The target is the flagellar protein FliT from a Bacillota bacterium.

Target sequence: MTSNQENQVETRRLLYQELLVLSEGLLQHCQNADWEQEEAQQQLLRLIDQRQEIIDQIAALNSAPLSDAEKQIITEILALDRESTKIAAEAKAHFAHKFNQVQRGKRSAKAYNPESVQTAGYFIDRKK

Starting binder sequence: SKEKLKELFKKIKDYFKNPPDNAPELVKEVKKFAEENDDDDEEFRLGRIILVLLAAMVAFMNTVIILLKILKQ

The two are predicted to dock like this:
Amino acid sequence: MTSNQENQVETRRLLYQELLVLSEGLLQHCQNADWEQEEAQQQLLRLIDQRQEIIDQIAALNSAPLSDAEKQIITEILALDRESTKIAAEAKAHFAHKFNQVQRGKRSAKAYNPESVQTAGYFIDRKK
Amino acid sequence: SKEKLKELFKKIKDYFKNPPDNAPELVKEVKKFAEENDDDDEEFRLGRIILVLLAAMVAFMNTVIILLKILKQ
């Protein structure tokens, strides 16, 4: 193993640890956020962007086999992402319900824009 | 604008039907939209929240796909 490869393997390990810390922070944010606050929305997108930067750096490194420690970190990130996805989906469903109630009120007063409602309804009113 | 909101909803719909390799670009588009658009209309505000949460779900799916590929190597 060359000195450059040893540096890349050490760098990759540290990047996975940083990705785990970001993924823990992301879940904690999802658990505590008030999504009606713009700062909560901006913080979500900031954390996602920071994670993607780490993912891109990992992808730019060599293909040395994963260590057992790296495999365990990846497995934990996948579990955290599953929980974060569940919370985001539940929040989306909550706000989709609110959106539909606003649309119903506007539909009673004005019924002239069905295409706009239909497009938003595809994502807001979709059942699993 | 409301037209951009509809455009981004359509892009996310298309992503979930056939996930292309453009998830990071789509998420950045939503981030830019969320940073530039501040509207007091309740319908638009709710739509923006829904869009941001959908973009997060796109990003989570993209991360899962990448990490699963790495584990399978």

All structures and binding outcomes here come from computation, and none has been tested by experiment.

## Mutant 1

What does K6R+L54I+T63L+L67M do to the starting binder, our first reference?

Prediction: The modelled interface deteriorates, so the reference stays. On the binder's third helix, L63 gains contact with target I77 and D81 but cannot keep threonine's hydrogen bond to target R51. Binder N62 also loses its bond to target Q52. M67 trades target I77 for Y16 and L19, while R6 and I54 let go of target S116 and F123, respectively. The lost hydrogen bonds may outweigh the new packing.

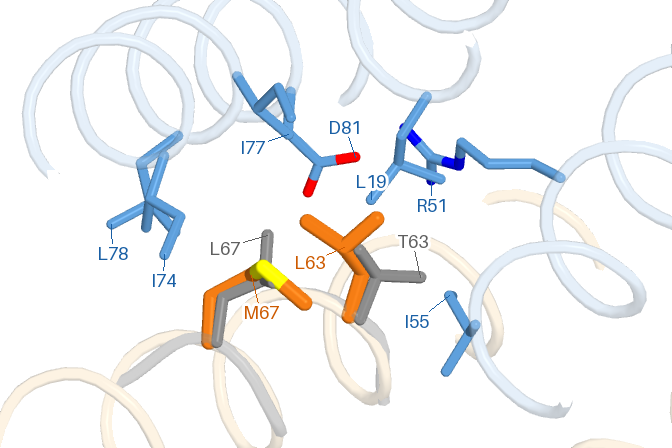
T63L and L67M near target R51, I55, I74 and L78, with old side chains in gray, new ones in orange and target residues in blue. Each close-up shows one of several predicted models, with close polar atoms joined by dashes; the description keeps to bonds found in a majority of the models.

## Mutant 2

How does the binder fare with K2L+D39Q+L54G?

Prediction: It is a better predicted binder and becomes the reference. In the first helix, K2L removes a positive charge near target K106, plausibly easing repulsion. G54 keeps only a faint contact with target K92, and loop position 39 has no steady partner before or after. The first helix leaves target Y122 and F123, and its L5 and F9 meet target F99. No single substitution can be credited.

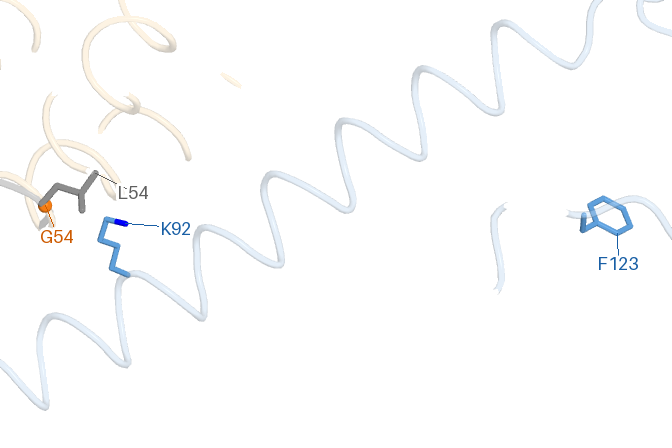
L54G with target K92 and F123.

## Mutant 3

What follows from R45V+L46H+I49S+V52A, all in the third helix?

Prediction: The modelled interface holds about level, and the reference is kept. V45 gives up a salt bridge to target E36, and the smaller A52 no longer reaches target L45. In return, H46 hydrogen-bonds to target E36, and S49 to target Q41 and the W35 backbone. These new polar links may offset the losses.

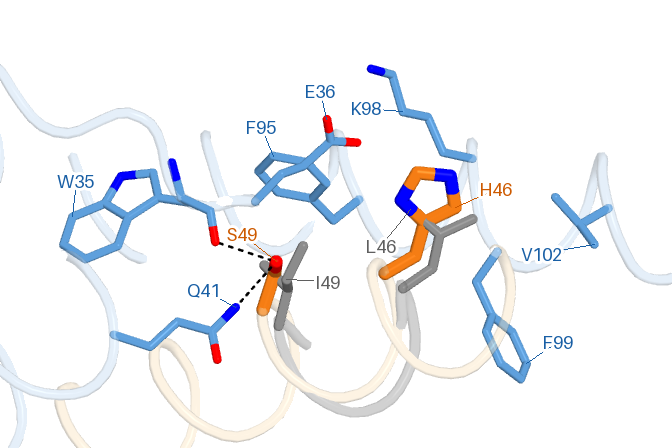
L46H and I49S among target W35, E36, Q41, F95 and F99.

## Mutant 4

Does K6R+G54R+L67Q help or hurt?

Prediction: This is a poorer predicted binder and is set aside. Binder L67 lies against the hydrophobic target residues I74, I77 and L78, of which polar Q67 retains only I74. R54 brings a positive charge close to target K92, and R6 finds no steady partner. Both lost hydrophobic contact and repulsion are plausible costs.

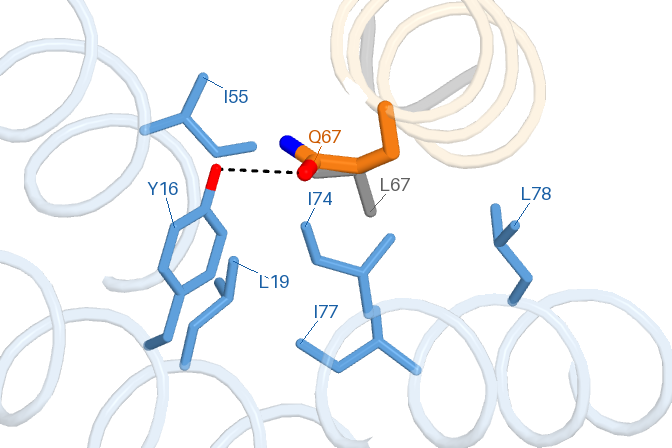
L67Q beside target I74, I77 and L78.

## Mutant 5

What happens with F9I+I49Y+N62I?

Prediction: The modelled interface deteriorates. Binder positions 5 and 9 both lose target F99. The bulkier Y49 reaches target Q41 at the expense of target W35, and I62 loses asparagine's faint contact with target Q52. Looser packing against the target's aromatic rings may explain the decline.

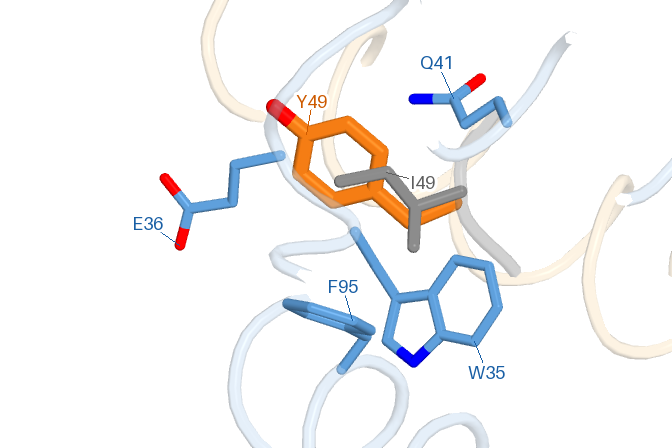
I49Y with target W35, E36, Q41 and F95.

## Mutant 6

How does R48P+V52T+L53K compare with the reference?

Prediction: It is a far poorer predicted binder. The complex cannot be modelled reliably, so its contacts are unknown. In the reference, binder R48 pairs with target E38, V52 touches target Q41 and L45, and L53 nestles among target W35, A88, A91 and K92. Proline could disrupt the helix, and lysine could be repelled by target K92, but neither effect is isolated.

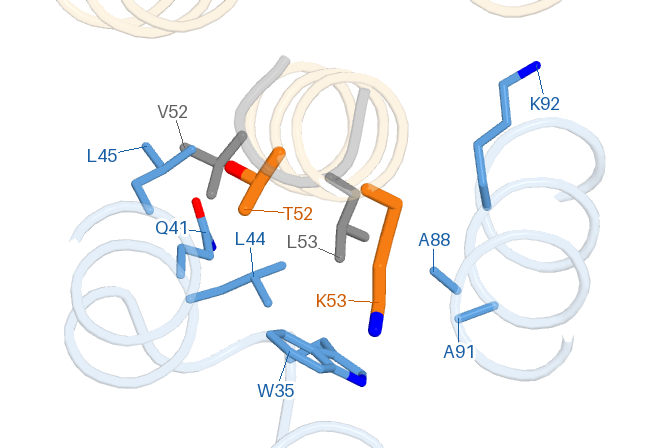
L53K and V52T with target W35, Q41, L45 and K92.

## Mutant 7

What is the effect of E42L+E43L+V52G+L53Y?

Prediction: The result is a poorer predicted binder. L42 rests on target V102, but L43 cannot form glutamate's hydrogen bond to target Q103 or its salt bridge to target K106. G52 only grazes target Q41 and L45. Y53 spreads onto target Q41, L44 and F95, perhaps crowding binder I49, which loses target W35 and E36.

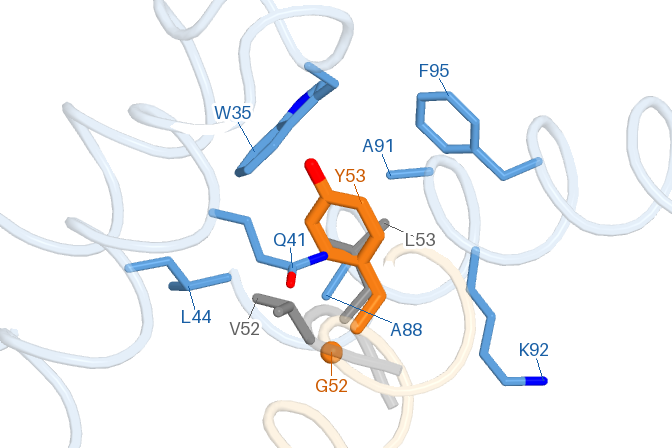
L53Y and V52G near target W35, Q41, L44 and F95.

## Mutant 8

Where does L53E+V64I+I66V leave the design?

Prediction: Predicted binding is about unchanged, so the reference stands. E53 keeps target W35, A91 and K92 as neighbors and hydrogen-bonds to W35, which may be why a charge is tolerated here. The larger I64 adds contact with target D81, while the smaller V66 nearly loses target I55.

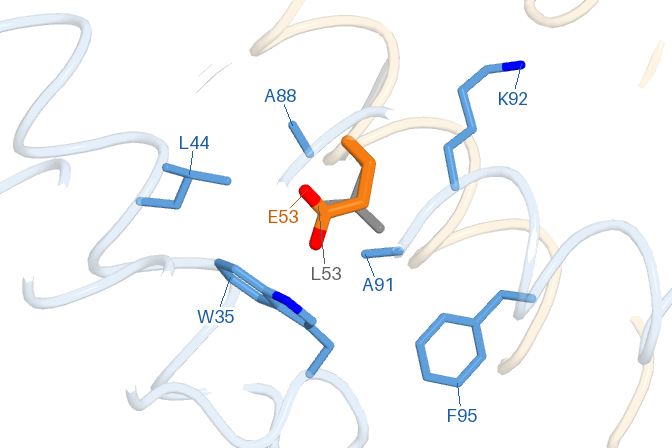
L53E among target W35, A91 and K92.

## Mutant 9

What comes of I50E+M61A+L71I+Q73N?

Prediction: The modelled interface is much the same, and nothing is carried forward. E50 exchanges contact with target F95 and F99 for a salt bridge to target K92, possibly an even trade. Binder I71 keeps target I74 but loses target K71. Binder positions 61 and 73 have no steady contact in either form.

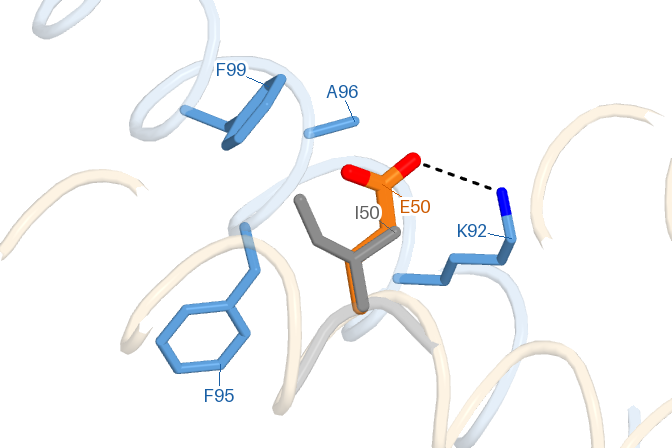
I50E with target K92, F95, A96 and F99.

## Mutant 10

How does the interface respond to F9M+R48M+I50E+V52I?

Prediction: The modelled interface improves, making this the new reference. E50 again pairs with target K92. M9 stays on target F99 and I52 on target Q41 and L45. M48 drops the salt bridge to target E38, but binder loop residue Q39 now touches E38 and hydrogen-bonds to target Q41. Since I50E brings no net gain in mutant 9, the benefit may depend on its companions.

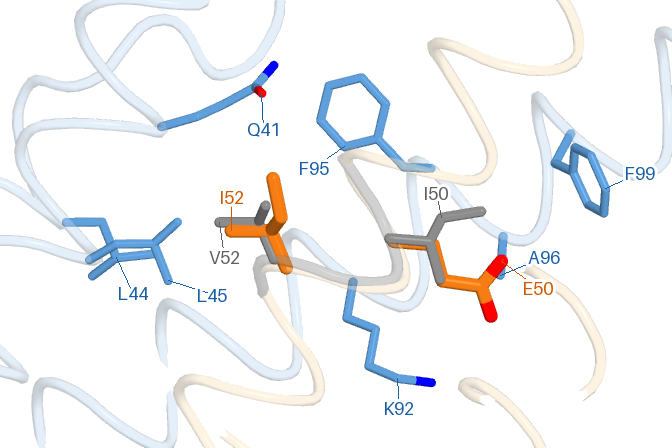
I50E and V52I near target Q41, L45, K92 and A96.

## Mutant 11

What does L46I+E50I+M57F do?

Prediction: It gives a poorer predicted binder. I46 keeps leucine's partners, and I50 recovers target F95 and F99 while losing the salt bridge to target K92. F57 touches target T85 instead of A88, A89 and K92, suggesting that a rigid ring fits differently from flexible methionine. Binder Q39 also loses its contacts.

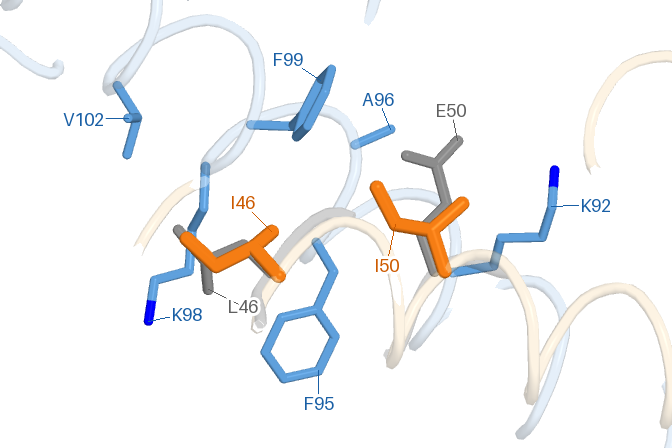
E50I and L46I beside target K92, F95, K98 and F99.

## Mutant 12

Is E43R+T63Q+L71W a gain or a loss?

Prediction: The modelled interface deteriorates. Reversing the charge at binder position 43 removes the salt bridge to target K106, and the hydrogen bond to target Q103 goes too. Q63 forms hydrogen bonds to target R51, Q52 and the I48 backbone, while W71 keeps leucine's partners. The new bonds apparently cannot make up for the losses, which include binder Q39's contacts.

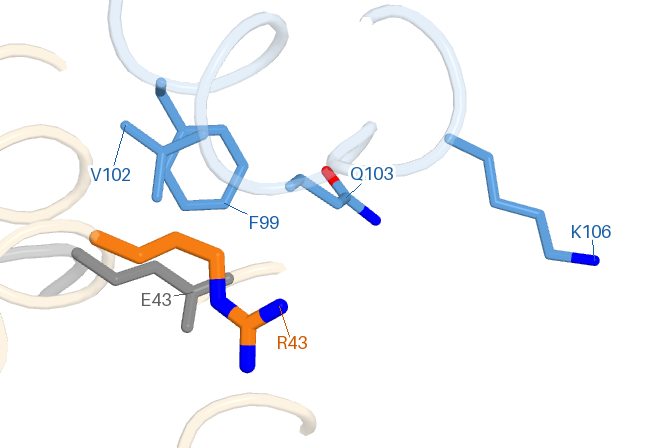
E43R with target F99, V102, Q103 and K106.

## Mutant 13

How does E43D+I49L+F60I turn out?

Prediction: This mutant is a poorer predicted binder. D43 preserves the polar links to target Q103 and K106, and L49 retains its neighbors while adding target Q41. I60 keeps target L26 and gains D81, but loses target I48, S84 and T85. Removing the broad phenylalanine ring is a plausible cause, though it is not tested alone.

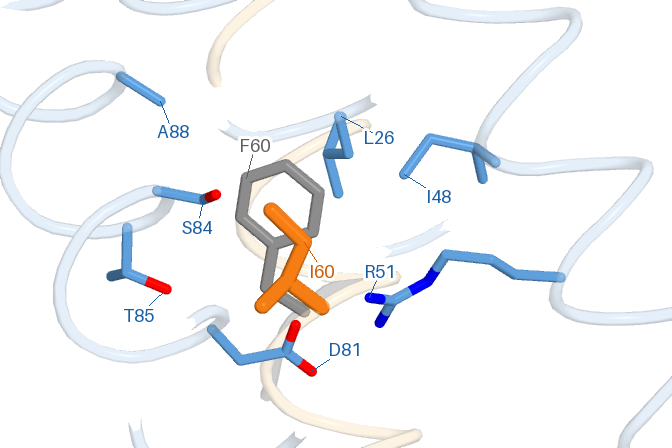
F60I among target L26, I48, D81, S84 and T85.

## Mutant 14

What should we expect from E50Y+A56G+L68K+L71P?

Prediction: The modelled interface deteriorates. Y50 still touches target K92 but has no charge to pair with it. G56 loses target L44, K68 sets a charged side chain by hydrophobic target L78, and P71 moves from target K71 and I74 to L66. Glycine and proline may also weaken the binder's helix.

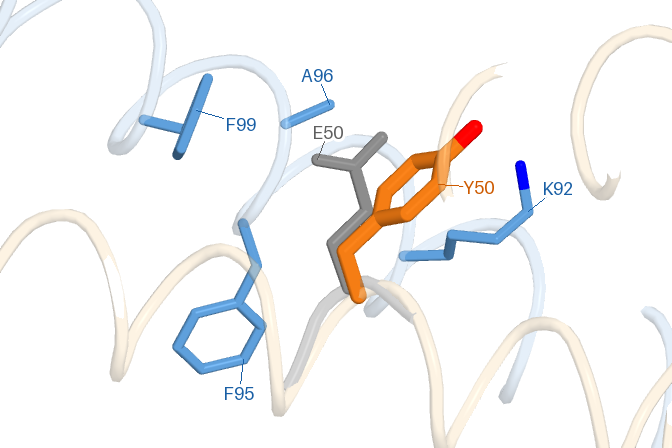
E50Y beside target K92 and A96.

## Mutant 15

What if the binder carries M9R+E43R+L53R?

Prediction: It becomes a poorer predicted binder. R9 still meets target F99. R43 hydrogen-bonds to target Q103 but lacks the salt bridge to target K106. R53 remains beside target W35 and K92, while binder I49 loses W35. Added positive charge probably suits this lysine-bearing surface poorly.

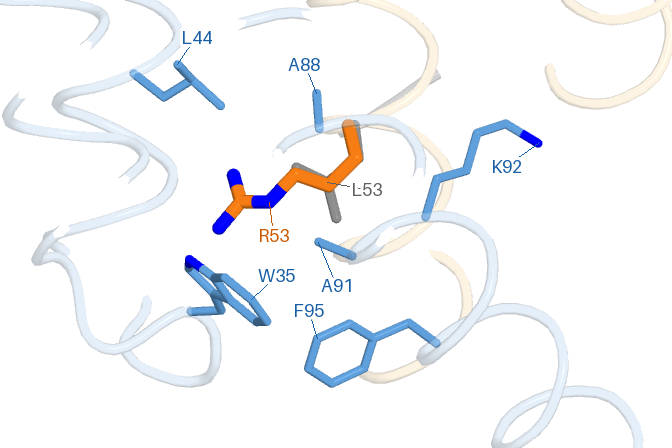
L53R near target W35, L44, A91 and K92.

## Mutant 16

Does L46F+L53Q+M57E+I70L shift the balance?

Prediction: Predicted binding stays about level, and the reference is retained. F46 adds target V102, Q53 keeps leucine's partners, and L70 only brushes target Y16 and L66. E57 forms a salt bridge to target K92 as binder E50 loses its own, so the second glutamate seems to take over the pairing without adding to it.

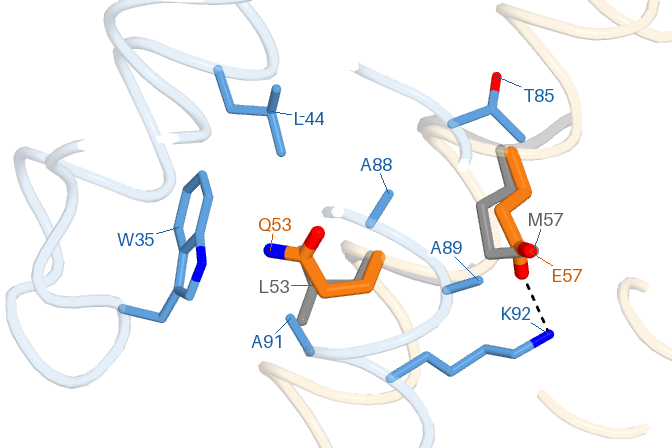
L53Q and M57E with target W35, A89, A91 and K92.

## Mutant 17

What results from I12V+V64I+L71I?

Prediction: The modelled interface is essentially unchanged, as is the choice of reference. Binder position 12 has no steady target contact either way. I64 adds target D81 and I71 loses target K71, while they keep target L78 and I74, respectively. These sites appear to tolerate similar hydrophobic side chains.

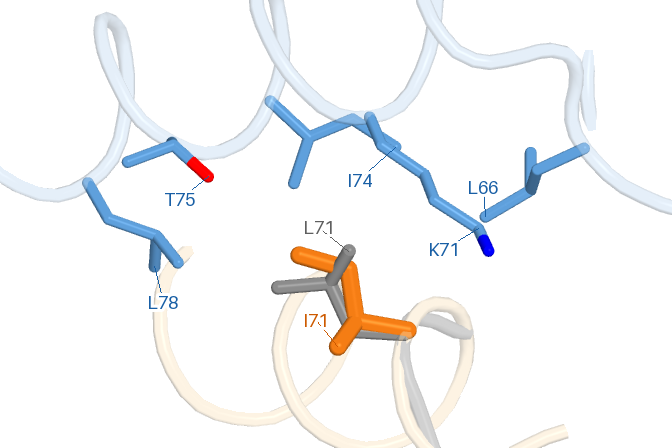
Binder L71I near target K71 and I74.

## Mutant 18

How does Q39K+E42R+E50L fare?

Prediction: It is a far poorer predicted binder. K39 gains a salt bridge to target E38 but loses the hydrogen bond to target Q41, and R42 only skims target E36 and K98. L50 reaches target F95 and F99 at the cost of the K92 salt bridge. Each substitution makes the binder more positive, which may matter near the target's lysines, but the contacts alone do not explain so large a drop.

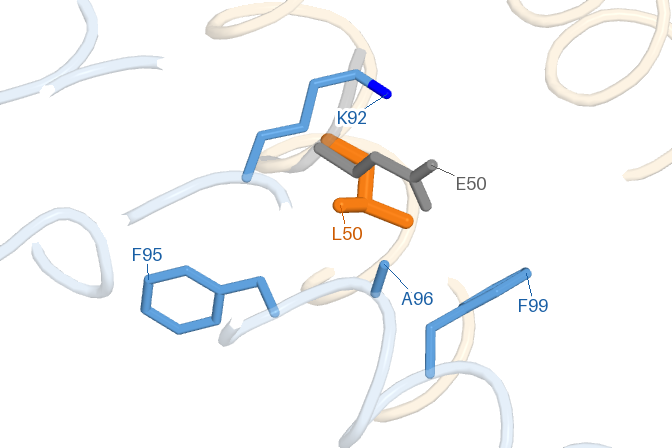
E50L with target K92, F95, A96 and F99.

## What FliT wants from a binder

The best design is mutant 10, a far better predicted binder than the start, with a confidently modelled interface. In all, it carries K2L+F9M+D39Q+R48M+I50E+V52I+L54G.

Final binder sequence: SLEKLKELMKKIKDYFKNPPDNAPELVKEVKKFAEENDQDDEEFRLGMIELILGAAMVAFMNTVIILLKILKQ

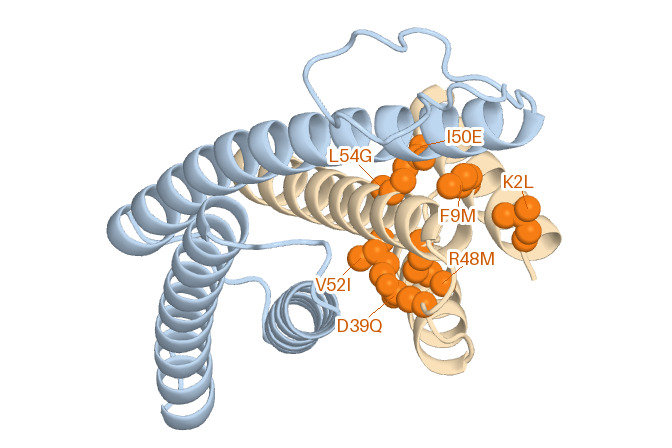
The final complex, with the target in pale blue, the binder in pale orange and side chains that differ from the start as orange spheres.

The predictions favor a long helix with a mostly hydrophobic face. Binder L46, I49 and L53 cover the region around target W35 and F95, and I52 meets target Q41 and L45. Farther along, flexible M57 lies on target A88 and A89, the F60 ring spans target L26, I48, S84 and T85, and aliphatic V64, L67, L68 and L71 cover the patch around target I74 and L78. From the first helix, nonpolar L2 and M9 reach target F99.

They also favor a few polar partners: an acid at binder position 43 for target Q103 and K106, an acid at 50 (or perhaps 57) for target K92, and glutamine at 39 for target Q41. Binder position 53 tolerates glutamate or glutamine as well as leucine.

They disfavor added positive charge near the target's lysines, a smaller side chain at binder position 60, a polar one at 67, and proline in the third helix. Glycine appears in poorer predicted binders at 52 and 56, yet is part of the best design at 54. Because every mutant combines substitutions, each of these preferences is an inference.